# Designing a nanobody against an SRPBCC domain-containing protein

Target, an SRPBCC domain-containing protein from the Bacteroidota/Chlorobiota group: MKKSDPPIVIKTSFDIGTATLWKALTHLPEMKNWYFEMLEAFEARKGFKTSFKVNSEDRTFTHIWEVTEVVPGEKITYSWHFEEYPGSSTSTFEISGTDHQSELVLTVWVQEDFPPGIPEFKRESCIGGWEYFLHGNLKNYLSA

Starting nanobody (numbered sequentially, as is the target): EVQLVESGGGLVQAGGSLRLSCVASGINISYHYFAWYRQPPGNERDWVATIYEDLKYYADSVKGRFTVSRDNAKNTLYLQMNSLEPEDTATYYCWDEKYDIWGQGTLVTVSS

Backbone model:
Amino acid sequence: MKKSDPPIVIKTSFDIGTATLWKALTHLPEMKNWYFEMLEAFEARKGFKTSFKVNSEDRTFTHIWEVTEVVPGEKITYSWHFEEYPGSSTSTFEISGTDHQSELVLTVWVQEDFPPGIPEFKRESCIGGWEYFLHGNLKNYLSA
Amino acid sequence: EVQLVESGGGLVQAGGSLRLSCVASGINISYHYFAWYRQPPGNERDWVATIYEDLKYYADSVKGRFTVSRDNAKNTLYLQMNSLEPEDTATYYCWDEKYDIWGQGTLVTVSS
């Protein structure tokens, strides 16, 4: 993935209100249920930083996040890079809807080029991972 | 089968405008992620603009000058290009992300 690439954009709709969706996206105990269970800390506050490790095949990905923008109940952006590899991106979650129906738009922008030849950094792999989280895990979590 | 066909390219003076069309056949474009790319002579393809449902995104180099749009009834995507500059000279392609298919391209030449 390169800085010159188009953004990744994924839309998902839910039969729950925007406040419930916002809590699922920003409340650590909920994030551990659908997103990353190894998350140790998260706060929806500009400047908040967190780190956690994920292993994929025989590679380790130490995730480093910094929250860069928060509009409470509506929008959160955090930067995303890995200790082991060059490259960085931003992930923006935007919420719209009512108290009983909501829509999520995820937009991912590459800020610094990721290395070629790493399977996890292919655009298709990244899209597949986000669909797994948002269309799969988050949908199931919020349907329970 | 599934095809994308660009048209509307040509020669235009700097500061001028063009509208490109991308006609899709064999697919319903209503919910697909589509992008416009351009390939300047002797260079790689560069992303220009994206349309995904009612969401629109632009490369920094064209933001404010170009507008992407869709007519679902005509199964057609558009790229409106205003305030054209010589650096906009390229072959323009449309791309469907889901099927990973490209049109054959339409040439835009911007003279100074």

The structures and binding effects described here may be plausible, but all are computed and none is measured.

## 1. T50→V

What happens when the nanobody's T50, in CDR2, becomes valine?

Prediction: The variant ranks higher than the starting design. Threonine only grazes target P6 and P7, whereas valine rests against P6. Exchanging a hydroxyl for a methyl probably suits the nonpolar proline ring. Elsewhere on the nanobody, Y33 gains contact with target P6, Y37 hydrogen-bonds to target D5, and D46 meets target S4. V50 is carried forward.

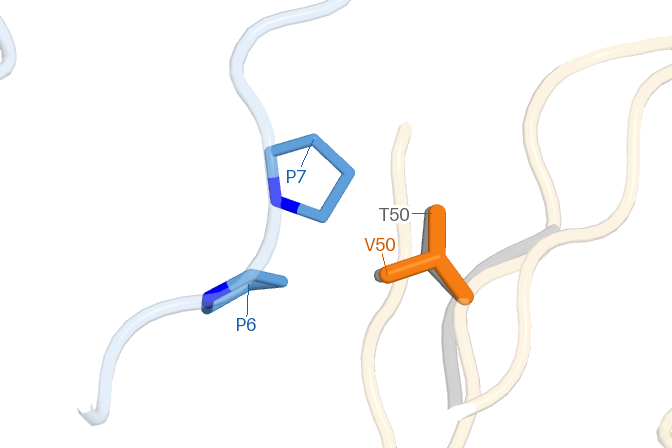
T50→V beside target P6 and P7, with the old side chain in gray, the new one in orange and target residues in blue. The close-ups each come from a single predicted structure, whose polar contacts are dashed; a bond that most other predictions lack is treated as absent in the text.

## 2. A35→F

How does the nanobody respond to A35→F in CDR1?

Prediction: This substitution is expected to reduce affinity sharply. Alanine just brushes target P6, and with phenylalanine no reliable binding arrangement emerges. There are no new contacts to interpret, but the ring may be too large for the space. A35 stays.

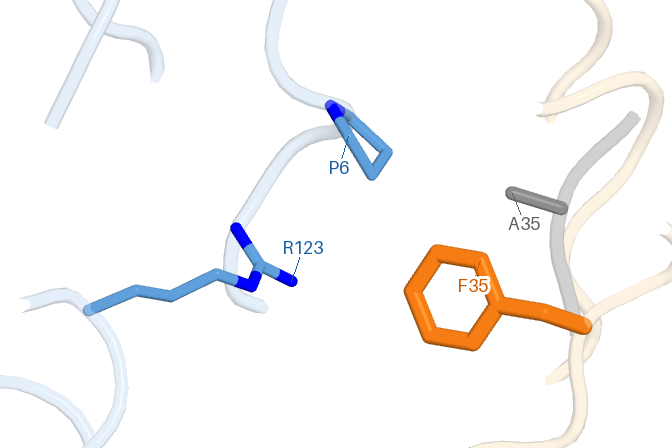
A35→F with target P6 and R123.

## 3. A35→L

And what does leucine do at the same position?

Prediction: A35→L also ranks far lower than the best design so far, again without a trustworthy model of the complex. Leucine is smaller and more flexible than phenylalanine, so the slight gap between alanine and target P6 seems to offer little usable room.

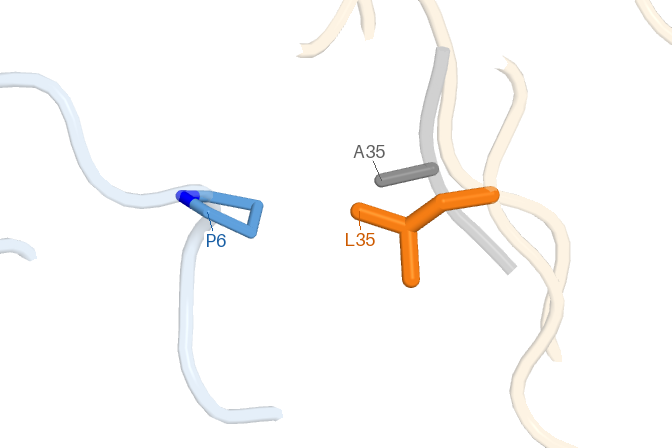
A35→L with target P6.

## 4. V50→L

What is the effect of lengthening the nanobody's V50 to leucine?

Prediction: The variant is predicted to bind much more weakly. Leucine reaches target P7 as well as P6, but nanobody Y33 and Y37 both lose P6, and Y37 loses its hydrogen bond to target D5. Leucine branches farther from the backbone than valine, a shape that may disturb its neighbors' fit. V50 remains.

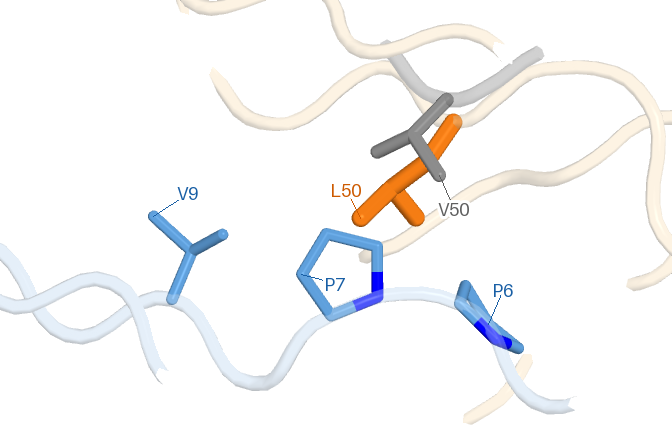
V50→L with target P6, P7 and V9.

## 5. Y52→E

How does the design fare with Y52→E in CDR2?

Prediction: The predicted effect is strongly negative. The tyrosine lies against V9 and K11 on a target strand, and the glutamate variant cannot be placed on the target with confidence. Although glutamate could in principle pair with the lysine, nanobody E53 and D54 already do so. A third charge is probably a poor replacement for nonpolar cover over V9.

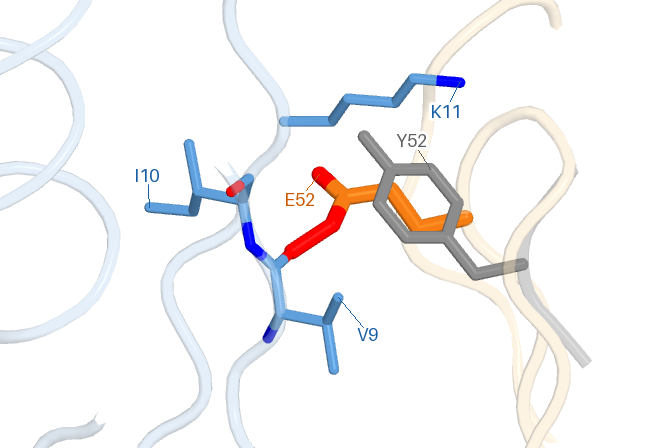
Y52→E with target V9, I10 and K11.

## 6. Y33→T

What follows from replacing the nanobody's Y33, in CDR1, with threonine?

Prediction: The substitution is predicted to improve binding. Tyrosine touches target P6 and V9 and hydrogen-bonds to target R123 and the backbone of P7, while threonine makes no lasting contact. In exchange, nanobody Y37 settles against target D5, and V50 reaches target P7.

Removing the ring may let the target's proline loop sit closer, though the contacts alone do not show why this outweighs the losses. T33 joins the best design so far.

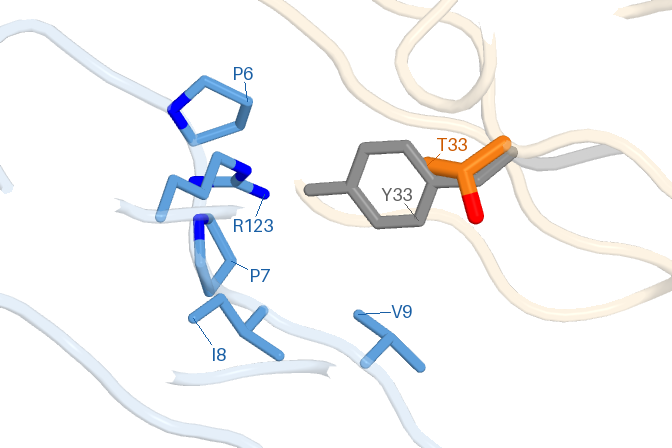
Y33→T with target P6, P7, I8, V9 and R123.

## 7. T33→I, V50→T and K56→L

What do T33→I in CDR1 and V50→T and K56→L in CDR2 do together?

Prediction: The variant ranks far lower. I33 only skims target V9, and position 56 stays clear of the target as either residue. T50 gives up valine's hold on target P6 and P7, keeping a faint touch on P6.

Nanobody Y57 gains a hydrogen bond to target T107, but Y37 parts from target D5 and D46 from target S4. This pattern suggests position 50, although the variant cannot separate the three substitutions. None is kept.

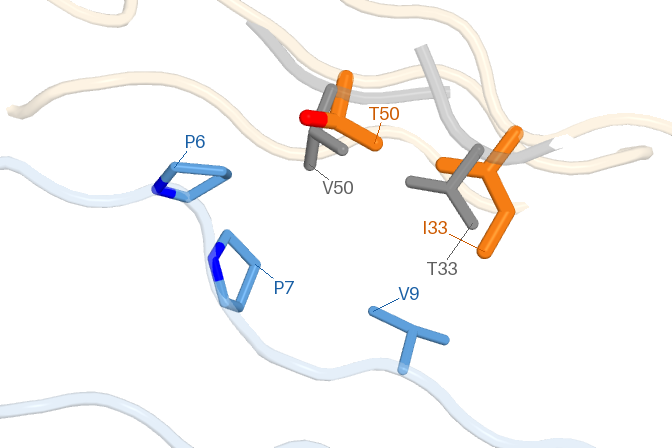
V50→T and T33→I with target P6, P7 and V9.

## 8. Y57→T

What if another tyrosine, Y57 in CDR2, becomes threonine?

Prediction: Y57→T is predicted to impair binding severely. The tyrosine spans target P7, V9, T107 and W109, linking the proline loop to the neighboring strands. With threonine, no dependable complex is found, plausibly because so short a side chain cannot cover that broad patch. Y57 stays.

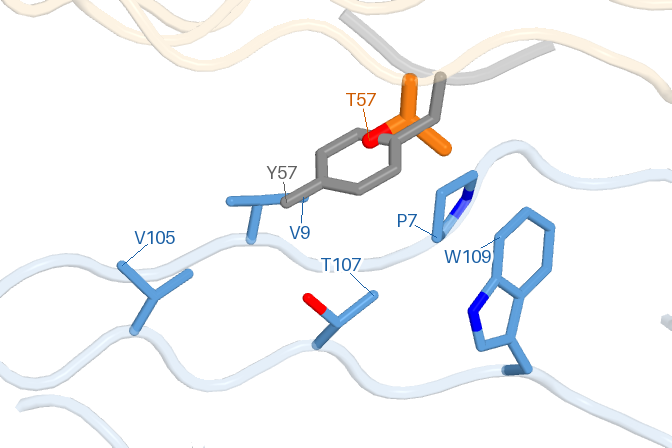
Y57→T with target P7, V9, V105, T107 and W109.

## 9. Y52→L

How does leucine compare with tyrosine at nanobody position 52?

Prediction: The variant is predicted to bind more weakly. Leucine keeps the contact with target V9 but loses K11. Nanobody E53 moves against that lysine and Y57 hydrogen-bonds to target T107, while Y37 loses its close fit with target D5 and W47 its fit with target S4. Leucine may cover V9 in a way that loosens the loop contacts. It is not adopted.

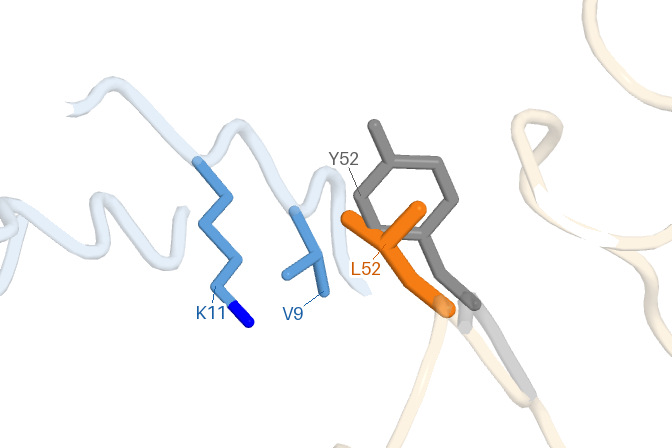
Y52→L with target V9 and K11.

## 10. I29→V, Y31→E and Y52→V

What comes of combining I29→V and Y31→E in CDR1 with Y52→V in CDR2?

Prediction: The combination is expected to enhance affinity. Nanobody positions 29 and 31 have no persistent target contact before or after. V52, like leucine, touches target V9 and gives up K11, but it costs no contacts elsewhere.

A compact nonpolar side chain therefore seems sufficient here. The contacts do not explain the gain, however, and no one substitution can be credited. All three are carried forward.

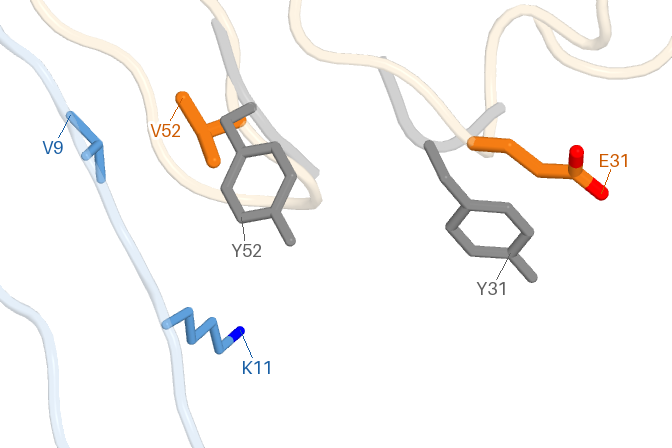
Y52→V and Y31→E with target V9 and K11.

## 11. V52→T

What does the nanobody's new V52 become worth as a threonine?

Prediction: V52→T ranks far below the best design so far. Valine sits against target V9, whereas the threonine variant has no credible placement on the target. The two residues are nearly the same shape, so polarity is the likely cause, in line with the glutamate result. V52 is retained.

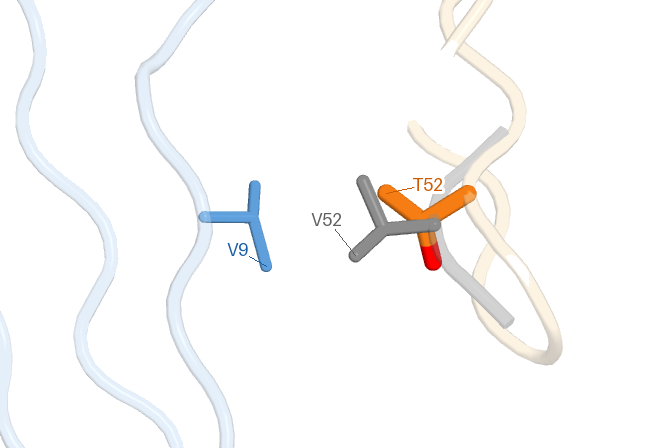
V52→T with target V9.

## 12. N28→I, V50→T and K56→L

How do V50→T and K56→L behave alongside N28→I in CDR1?

Prediction: The predicted effect is negative and large. Positions 28 and 56 remain out of steady reach of the target, and T50 keeps only a light touch on target P6. Once more, nanobody Y37 loses target D5 and D46 loses target S4. New contacts, from E53 to target K11 and Y57 to target T107, do not compensate. The set is discarded.

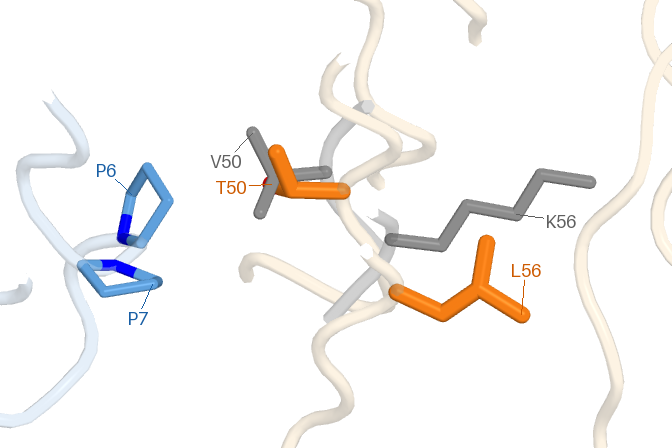
V50→T and K56→L with target P6 and P7.

## 13. V50→I

What difference does isoleucine make at nanobody position 50?

Prediction: The ranking is essentially unchanged. Isoleucine lies against target P6 and P7 just as valine does. It is the same size as leucine but shares valine's branch next to the backbone, which suggests that shape matters more than one extra carbon. V50 stays in place.

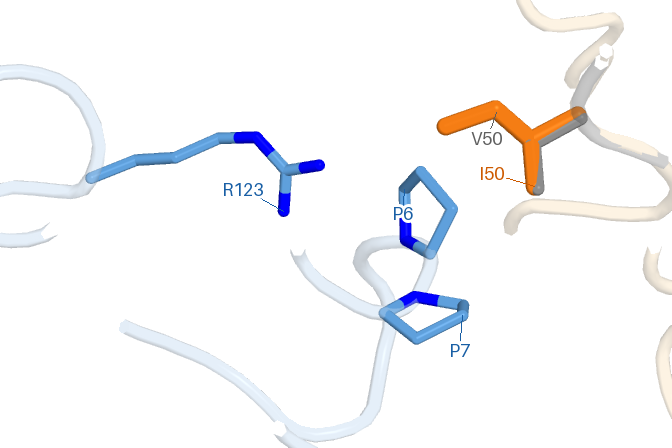
V50→I with target P6, P7 and R123.

## 14. A35→Q, D54→S and E97→Y

What is the result of making A35→Q, D54→S and E97→Y, one in each CDR?

Prediction: Together they are expected to reduce affinity greatly, and the modelled complex is too uncertain to read. The substitutions remove two salt bridges, from nanobody D54 to target K11 and from E97 to R123 on a target helix, where E97 also touches I127. They also enlarge A35 beside target P6. Any of these could be responsible, and none is kept.

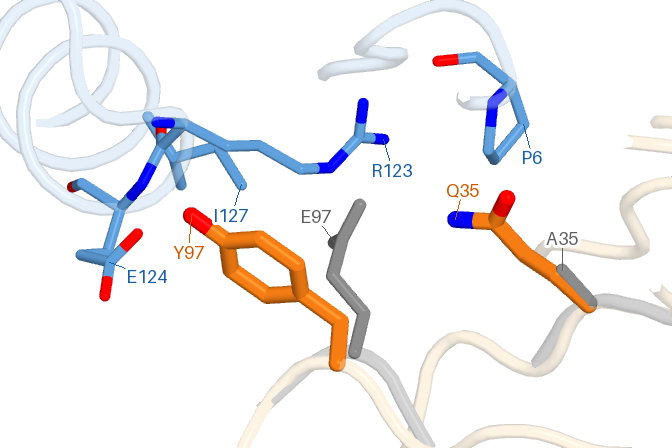
E97→Y and A35→Q, laid onto the earlier design's pose, with target P6, R123, E124 and I127.

## 15. E53→V

What happens with E53→V alone, in CDR2?

Prediction: This substitution is predicted to impair binding. Glutamate forms a salt bridge with target K11, and valine finds no regular partner on the target. The charge pair thus appears useful even with nanobody D54 available to the same lysine. E53 stays.

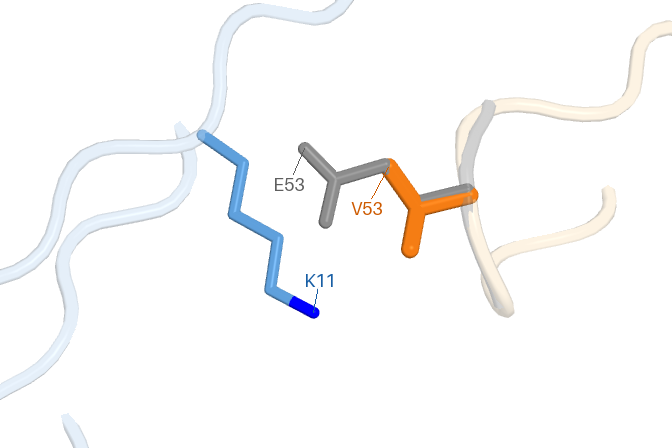
E53→V with target K11.

## 16. V50→T

What does V50→T do to the nanobody on its own?

Prediction: The variant is predicted to bind far more weakly. Threonine loses target P7 and hardly meets P6. Nanobody Y37 again lets go of target D5 and D46 of target S4, although E53 fits closer to target K11.

This substitution is enough to reproduce the losses in variants 7 and 12, so their other substitutions remain unjudged. V50 is kept.

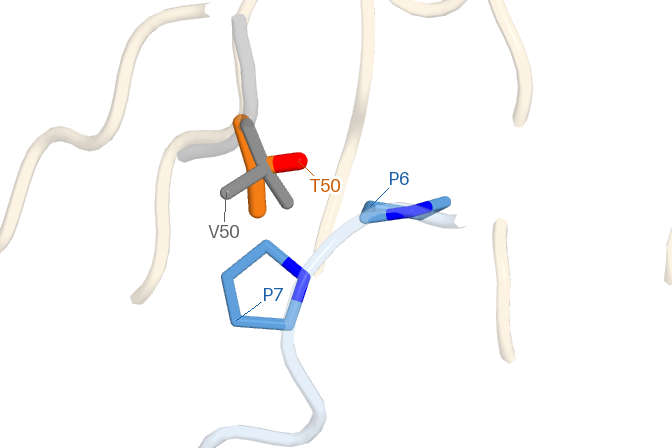
V50→T with target P6 and P7.

## 17. V52→L, W95→Y and E97→Q

How does the design respond to V52→L in CDR2 with W95→Y and E97→Q in CDR3?

Prediction: The variant ranks much lower, and the nanobody shifts on the target. Both CDR3 positions lose target R123: Y95 lacks tryptophan's contact, and neutral Q97 cannot form the salt bridge. Q97 still touches target I127 and hydrogen-bonds to the backbone of V9, while L52 reaches target V9 and K11.

Nanobody T33 and W47 gain hydrogen bonds to the target backbone and E53 nestles against K11, but Y37 loses target D5 and D46 loses target S4. Releasing R123 may drive the shift, though no substitution is isolated here. None is adopted.

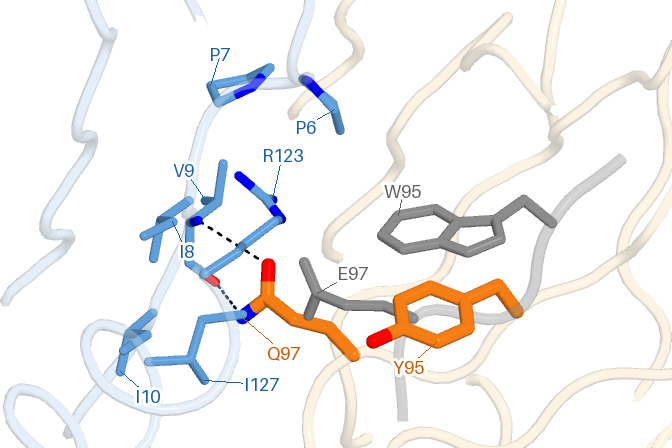
E97→Q and W95→Y with target P6, P7, I8, V9, I10, R123 and I127.

## The resulting design

The best design overall is variant 10, which carries I29→V, Y31→E, Y33→T, T50→V and Y52→V. It ranks far higher than the start, and its interface is predicted with confidence.

Final nanobody: EVQLVESGGGLVQAGGSLRLSCVASGINVSEHTFAWYRQPPGNERDWVAVIVEDLKYYADSVKGRFTVSRDNAKNTLYLQMNSLEPEDTATYYCWDEKYDIWGQGTLVTVSS

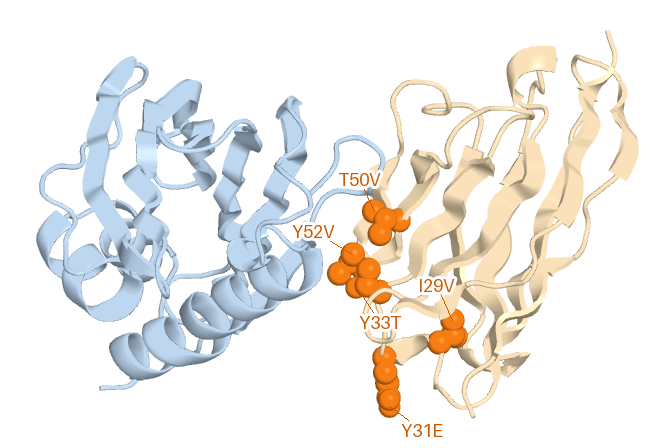
The whole final complex, with the target in pale blue, the nanobody in pale orange and the side chains that differ from the start as orange spheres.

## What this target wants from a binder

The predictions favor a close fit around the target's S4–P7 loop. Nanobody framework residues Y37, D46 and W47 hold it, with hydrogen bonds from Y37 to D5 and from W47 to the backbone of S4 and D5. Against the prolines, position 50 does best as valine or isoleucine. Small residues are favored nearby: alanine at 35, and threonine over tyrosine at 33.

On the target's strands, the predictions favor the broad ring of nanobody Y57 across V9, T107 and W109, and a nonpolar residue at 52 over V9, with valine in the best design. Nanobody L55 covers target V105, though it is never varied.

Acidic residues meet the target's positive charges: nanobody E53 and D54 pair with K11, and E97 pairs with R123, supported by W95. Of these, only E53 is tested alone.

The predictions argue against bulk at nanobody position 35, leucine or threonine at 50, glutamate or threonine at 52, and shrinking Y57 to threonine. They also discourage giving up the salt bridges, or accepting new hydrogen bonds elsewhere at the cost of the grip on target S4 and D5.